# Substitutions in a minibinder against a Hyphomicrobiales integron protein

Target, an integron protein from Hyphomicrobiales: MTVMGSMQVRKLSAVLTAIAVISAATTSWSQKPGRRPQVPVVIEADPDTDACGGNGVVEGLDPLGDGFLAVRSGPGPKHAEIDRLYNSEEVYFCTVMGKWFGVVYSNQRQHCNVTAPWISTQPYTWPCKSGWVHQKWVRLYAG

Starting minibinder: QTREERLRRAQALKLVYGAKAERMEKRMERAGNEELYRRAKAIVEEMREAFRRIDADTYEEKRRELLEVSKEFEASQ

Backbone model:
């Protein structure tokens, strides 16, 4: 994807020799190609079930109000907003923590690879987006 | 929480974890680990009952208990 934060990356790579060494050793530009939640959406492995067990649709947002559902970096209102979803957008439900759903979603209708089993438990990182949404604005879409 | 909100949360929990719980129980049965199977079966039954009464808190708690049994099962392989 886009190496978007790169506009000023030249300063980062040129600023200090110590930082350049750290950058070469620790950071991969692909480590966060899009916004990833700080609290990962962890996909539980199960050889017999899909990685994410359900589907949902965003609904109930006031069309005259803000009109969006915050996607947050973790399961709670104090976690930073990392994305926004709107009425009629669809998500996969992959985990639940209290009133917060760990979801996987795409704005380009690409396959997210969560409708088949995963063999190891791990964070969702690619190719779709992931994050945490409040349950109030997401309805299970009958499958 | 309103009843509608509790129902939505319970439905989400069941959708995300329900089949996984049943499969975990089945794997323990197939492996012949009678103690872990019996514990898992009881927990899954409690999850089903919690869902029927729209008790999302109990469902989520029992799901976590099942995960601990699953960890014991994997360690015993």
């Amino acid at each position: 994807m886009t190496v978007m934060g790169s506009m000023q990356v030249r300063k980062l790579s040129a600023v200090l020799t110590a930082i350049a060494v750290i950058s070469a050793a620790t950071t991969s530009w692909s480590q966060k190609p899009g916004r990833r939640p700080q609290v990962p959406v962890v996909i539980e492995a199960d050889p017999d079930t899909d990685a994410c067990g359900g589907n949902g649709v965003v609904e109930g947002l006031d069309p005259l109000g803000d009109g969006f559902l915050a996607v947050r970096s973790g399961p709670g209102p104090k976690h930073a907003e990392i994305d926004r979803l709107y009425n009629s957008e669809e998500v996969y439900f992959c985990t639940v923590m209290g009133k917060w759903f760990g979801v996987v979603y795409s704005n380009q209708r690409q396959h997210c690879n969560v409708t088949a089993p995963w063999i190891s438990t791990q964070p969702y990182t690619w190719p779709c987006k992931s994050g945490w949404v409040h349950q109030k604005w997401v309805r299970l879409y009958a499958g | 929480q309103t009843r509608e909100e509790r129902l939505r949360r319970a439905q989400a929990l069941k959708l995300v974890y329900g089949a996984k719980a049943e499969r975990m129980e089945k794997r323990m049965e197939r492996a012949g680990n009678e103690e872990l199977y019996r514990r898992a079966k009881a927990i899954v039954e409690e999850m089903r009952e919690a869902f029927r009464r729209i008790d999302a808190d109990t469902y989520e708690e029992k799901r976590r208990e099942l995960l601990e049994v699953s960890k014991e099962f994997e360690a015993s392989q």

All structures and binding changes described here were predicted computationally, and none was measured experimentally.

## Design 1

Substituting R to S at position 9 and A to T at position 19, both in the binder's first helix, left predicted binding about the same. Serine gave up arginine's hydrogen bond to the target's G98 backbone but still bonded to Q135. Threonine, like alanine, only grazed target T49. The starting sequence remained the current lead.

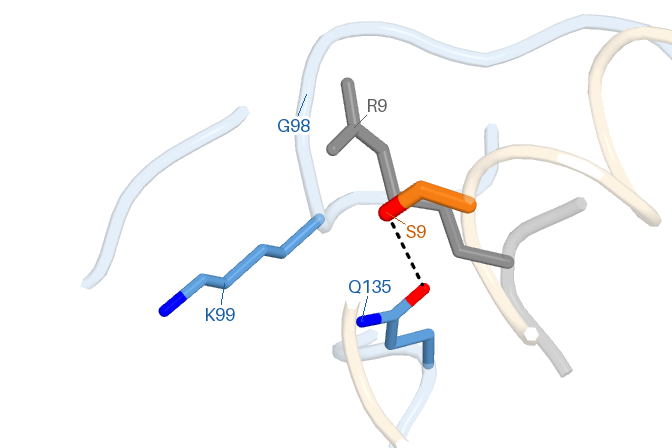
R to S at position 9 near target G98, K99 and Q135, with the old side chain gray, the new one orange and target residues blue. In every panel, a dashed line is a polar contact in that particular model; a bond that most other predictions lack is treated as absent in the text.

## Design 2

R to H at position 9 also made no appreciable difference in silico and was not kept. Histidine preserved the hydrogen bond to the target's G98 backbone but lost contact with Q135, suggesting that arginine's reach was dispensable.

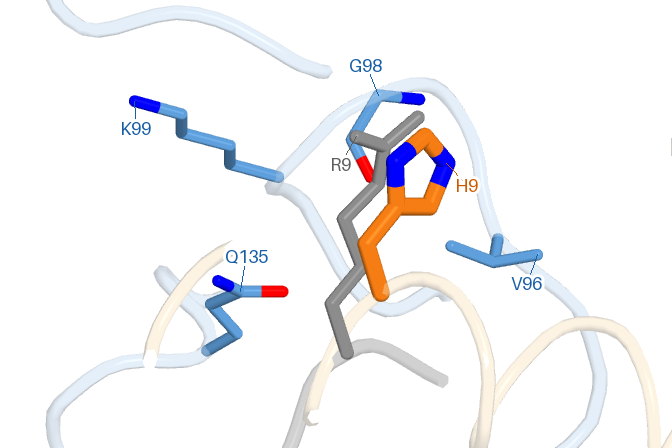
R to H at position 9, with target V96, G98, K99 and Q135.

## Design 3

L to E at position 15 was predicted to improve binding greatly and became the current lead. In the first helix, leucine had rested against target G54 and L140, whereas glutamate only brushed these and nearby glycines. Binder K20 gained packing against target E44. A polar residue may suit this spot, but the contacts did not explain so large a gain.

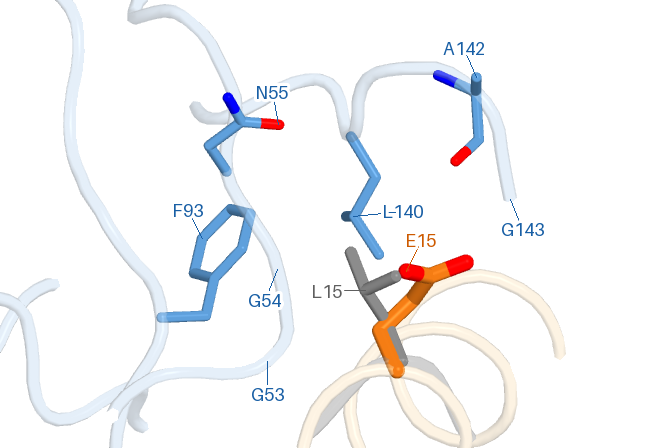
L to E at position 15, with target residues including G53, G54, L140 and G143.

## Design 4

A to W at position 12 was computed to be highly unfavorable and was dropped. This first-helix alanine had sat against target F101, and with tryptophan the binder could not be placed reliably. The large indole ring probably did not fit between the helix and the target's strands.

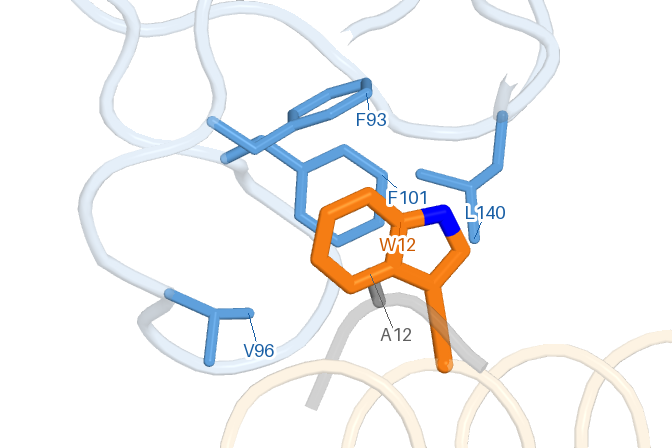
A to W at position 12, with target F93, V96, F101 and L140.

## Design 5

The combination of R to Q at position 6 and A to G at position 19 underperformed the current lead in silico and was discarded. Position 6, in the first helix, made no lasting target contact in either form. Glycine lost alanine's light touch on target T49, and binder K20 lost its hydrogen bond to that residue. Glycine may have loosened the helix, although neither substitution was tested alone.

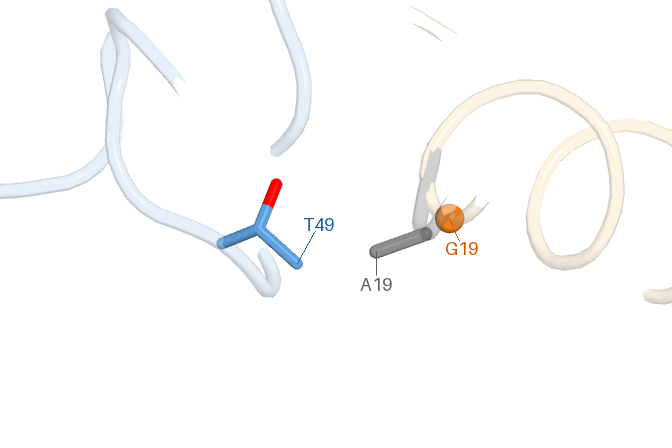
A to G at position 19, with target T49.

## Design 6

With N in place of K at position 20, the design came out far behind in the prediction and was rejected. Lysine had extended from the first helix into an acidic target loop, lying against E44 and D46 and hydrogen bonding to T49 and the D50 backbone. Asparagine, shorter and neutral, yielded no dependable binding geometry, probably because it lacked that reach and charge.

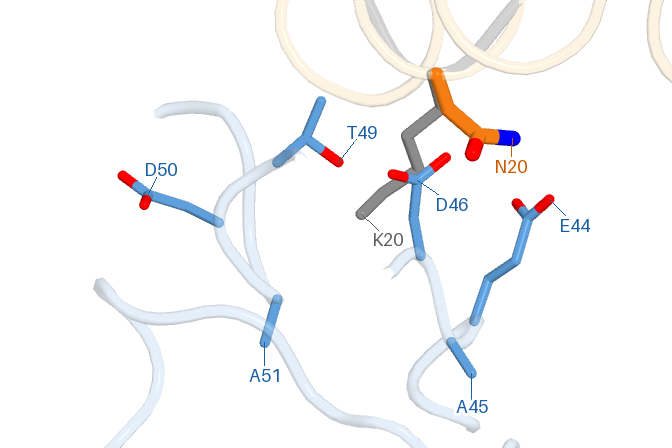
K to N at position 20, overlaid on the earlier design's pose, with target E44, D46, T49, D50 and A51.

## Design 7

A to V at position 12 outperformed the current lead in silico and replaced it. Alanine had contacted target F101, while valine reached both F93 and F101. Taken with the tryptophan result, this suggested an aromatic patch with room for only a modestly larger hydrophobic side chain.

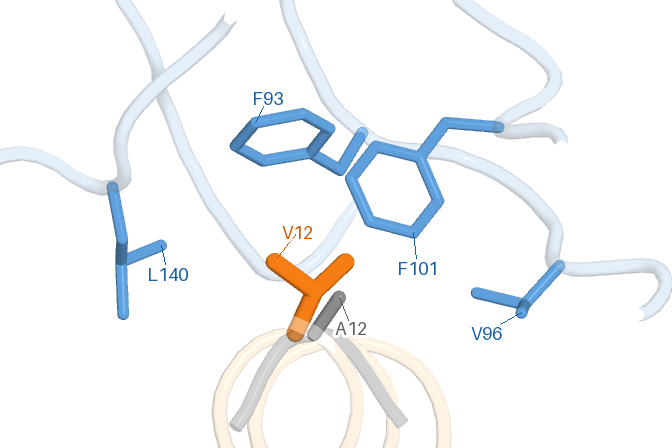
A to V at position 12, with target F93, V96, F101 and L140.

## Design 8

E to K at position 29 was computed to be neutral and was not adopted. Neither side chain at this first-helix position engaged the target consistently, which probably explained why reversing the charge mattered little.

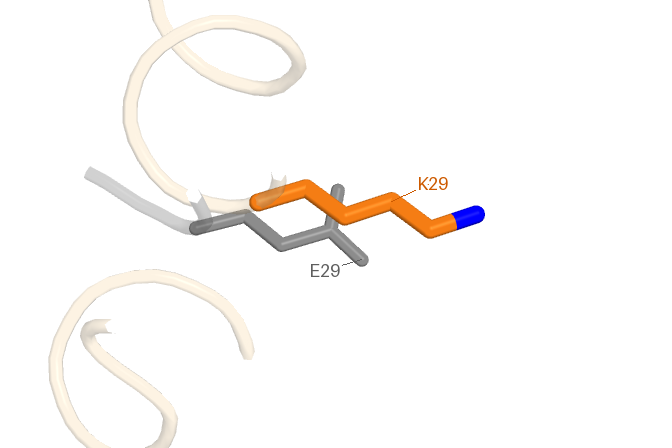
E to K at position 29, with no target residue close enough to be drawn.

## Design 9

Together, K to R at position 20 and E to G at position 60 were predicted to impair binding severely, so both were dropped. Arginine kept hydrogen bonds to target T49 and D50 and formed salt bridges with E44 and D46, but lost lysine's bond to the A51 backbone. In the binder's third helix, glycine lost glutamate's packing against target M97 and its hydrogen bond to the G98 backbone. The binder also shifted on the target. Either the bulkier cation or the lost glutamate could have been responsible.

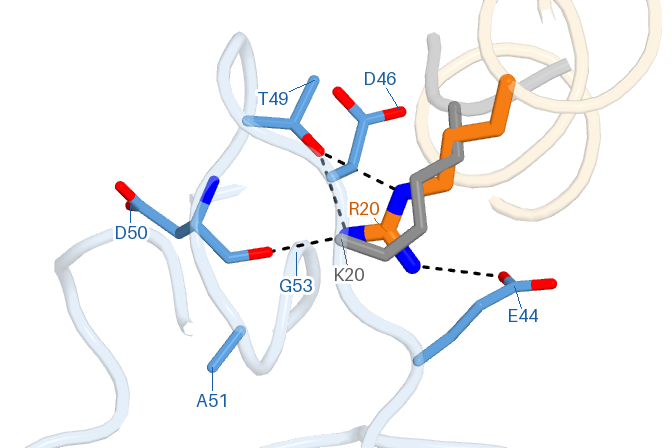
K to R at position 20, with target E44, D46, T49, D50, A51 and G53.

## Design 10

K to A at position 20 underperformed by a wide margin in silico and was set aside. No reliable complex was modelled. A methyl group could not supply lysine's charge or hydrogen bonds, supporting the idea that those contacts anchored the binder to the target's acidic loop.

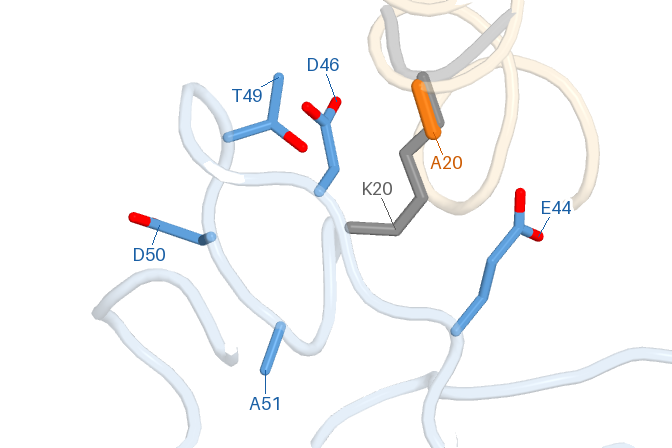
K to A at position 20, overlaid on the earlier design's pose, with target E44, D46, T49, D50 and A51.

## Design 11

Predicted binding held steady with Q to K at position 1, and the current lead stood. Glutamine at the binder's N-terminus had skimmed target K99. Lysine brought a like charge close to it, a repulsion that a flexible chain end could perhaps accommodate.

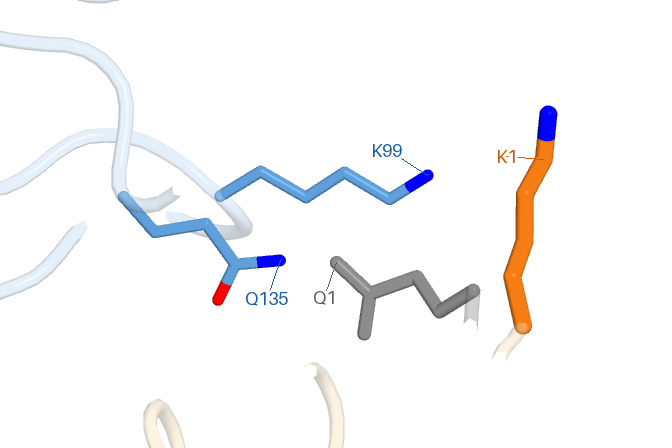
Q to K at position 1, with target K99 and Q135.

## Design 12

R to K at position 27, paired with E to D at position 60, was computed to be unfavorable and was not retained. Both kept their charge but shortened the side chain. Lysine lost the salt bridges that arginine had made from the first helix to target D46 and D48. Aspartate lost glutamate's contact with target M97 and its hydrogen bond to G98. Reach appeared to matter, though the cost could not be assigned to either position.

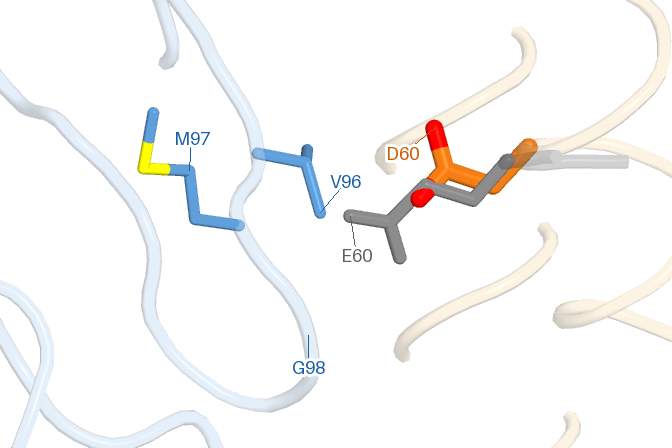
E to D at position 60, with target V96, M97 and G98.

## Design 13

E to Q at position 5 came out level in the prediction and was not carried forward. Both residues, early in the first helix, only skirted target Q135 and K136, so the negative charge seemed to contribute little. Binder Q1 gained a hydrogen bond to Q135 without evident benefit.

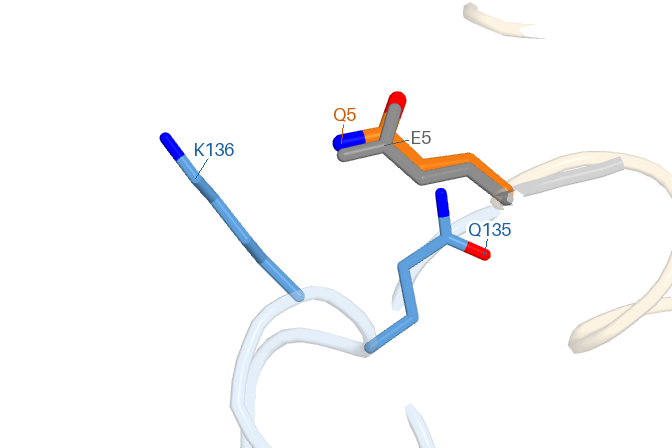
E to Q at position 5, with target Q135 and K136.

## Design 14

K to I at position 20 was predicted to impair binding sharply and was rejected. As with asparagine and alanine, the binder's placement became uncertain. Hydrophobic bulk apparently could not replace a long, charged hydrogen bond donor among the target's carboxylates and backbone carbonyls.

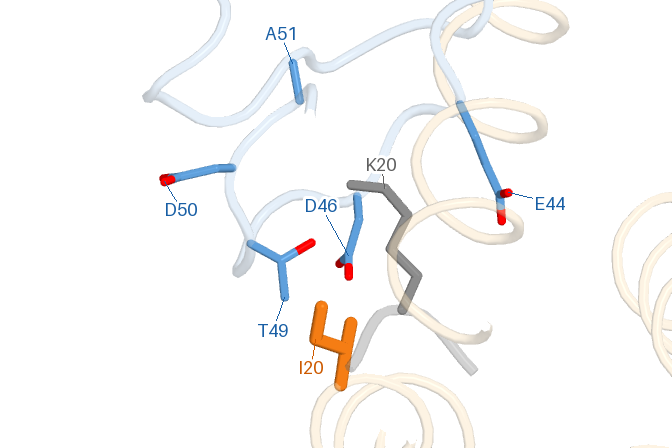
K to I at position 20, overlaid on the earlier design's pose, with target E44, D46, T49, D50 and A51.

## Design 15

R to K at position 9 had no clear computed effect, leaving the current lead in place. Lysine retained the hydrogen bond to the target's G98 backbone, though not the packing against it. With the serine and histidine results, this pointed to a tolerant position.

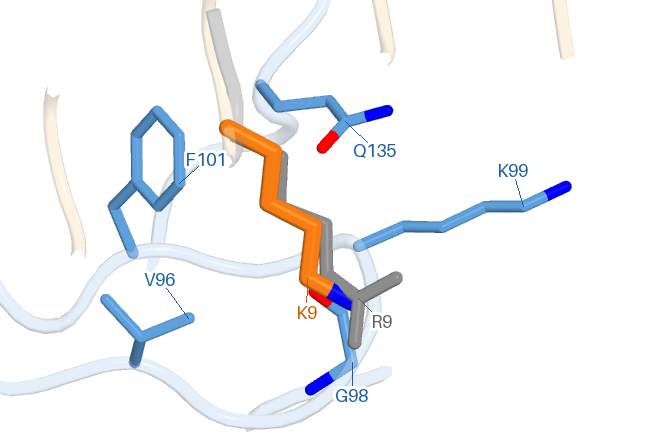
R to K at position 9, with target V96, G98, K99, F101 and Q135.

## Design 16

R to F at position 8, combined with R to N at position 23, came out ahead in the prediction and became the current lead. Both lie in the first helix. R8 had hydrogen bonded to the target backbone at Q135, K136 and V138, whereas phenylalanine nestled against F101, Q135, V138, R139 and L140. R23 had lain along target D46, D48 and T49, while asparagine hydrogen bonded to D46. Either change could have helped, outweighing binder K20's lost bonds to T49 and D50.

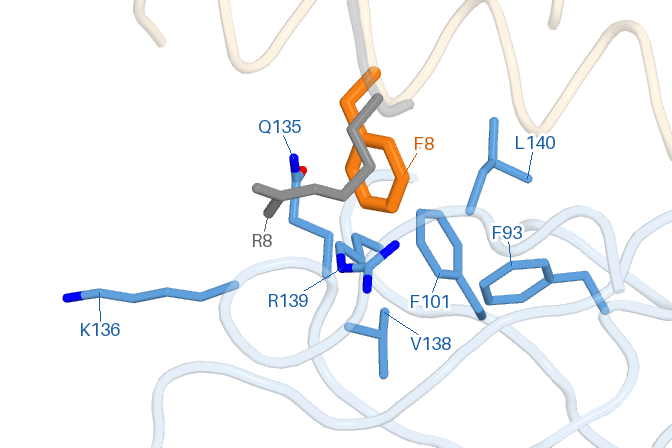
R to F at position 8, with target residues including F101, Q135, V138, R139 and L140.

## Design 17

The reversion F to R at position 8 performed about as well as the current lead in silico, so F8 stayed. Arginine traded the ring's broad packing for hydrogen bonds to the target backbone at Q135 and K136, and lay against the similarly charged R139. Because binder N23 was still present, the tie suggested that asparagine contributed more than phenylalanine to the preceding gain.

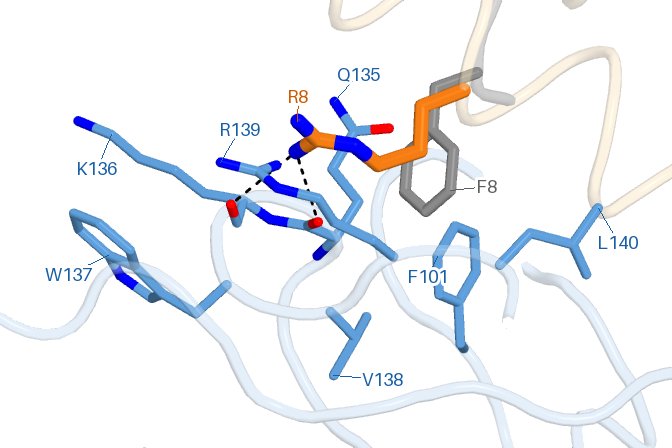
F to R at position 8, with target residues including F101, Q135, K136, R139 and L140.

## Design 18

R to Y at position 27 with S to K at position 70 was computed to be strongly unfavorable and was discarded. Tyrosine lost the salt bridges to target D46 and D48, and the binder moved on the target. Position 70, in the third helix, had no persistent target contact before or after. Losing arginine was therefore the likelier cause, although it was not isolated.

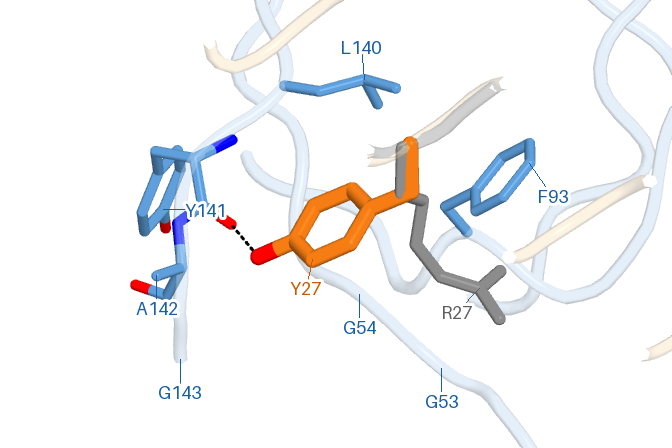
R to Y at position 27, with the old binder overlaid on the new pose and target residues including G53, G54, F93 and L140.

## Final design and what the predictions favored

Design 16 was the best overall and far outperformed the starting binder in silico, with a confidently modelled interface. It carried R to F at position 8, A to V at position 12, L to E at position 15 and R to N at position 23.

Final sequence: QTREERLFRAQVLKEVYGAKAENMEKRMERAGNEELYRRAKAIVEEMREAFRRIDADTYEEKRRELLEVSKEFEASQ

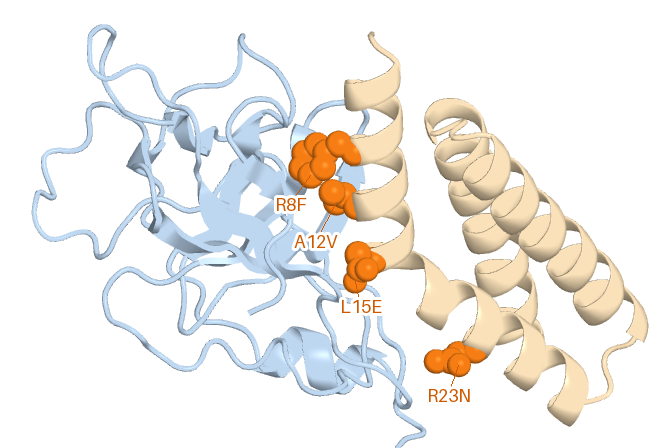
The final complex, with the target pale blue, the binder pale orange and side chains differing from the start as orange spheres.

Against the target's strands, the predictions favored compact hydrophobic side chains: binder V12 met F93, F101 and L140, flanked by the untested L13, V16 and Y17. Glutamate was strongly preferred to leucine at position 15, for unclear reasons. Position 8 accepted either aromatic packing or arginine's hydrogen bonds, and positions 1, 5, 9 and 29 tolerated the substitutions tried.

At the target's acidic loop, spanning E44 to A51, the predictions favored lysine at binder position 20 above all, and probably asparagine at position 23. Paired substitutions also supported keeping R27 for its salt bridges to D46 and D48, and E60 for its reach to M97 and G98. The changes to avoid, according to the predictions, were a bulky ring at position 12, a neutral residue at position 20 and, less certainly, glycine at position 19 or replacement of R27 or E60.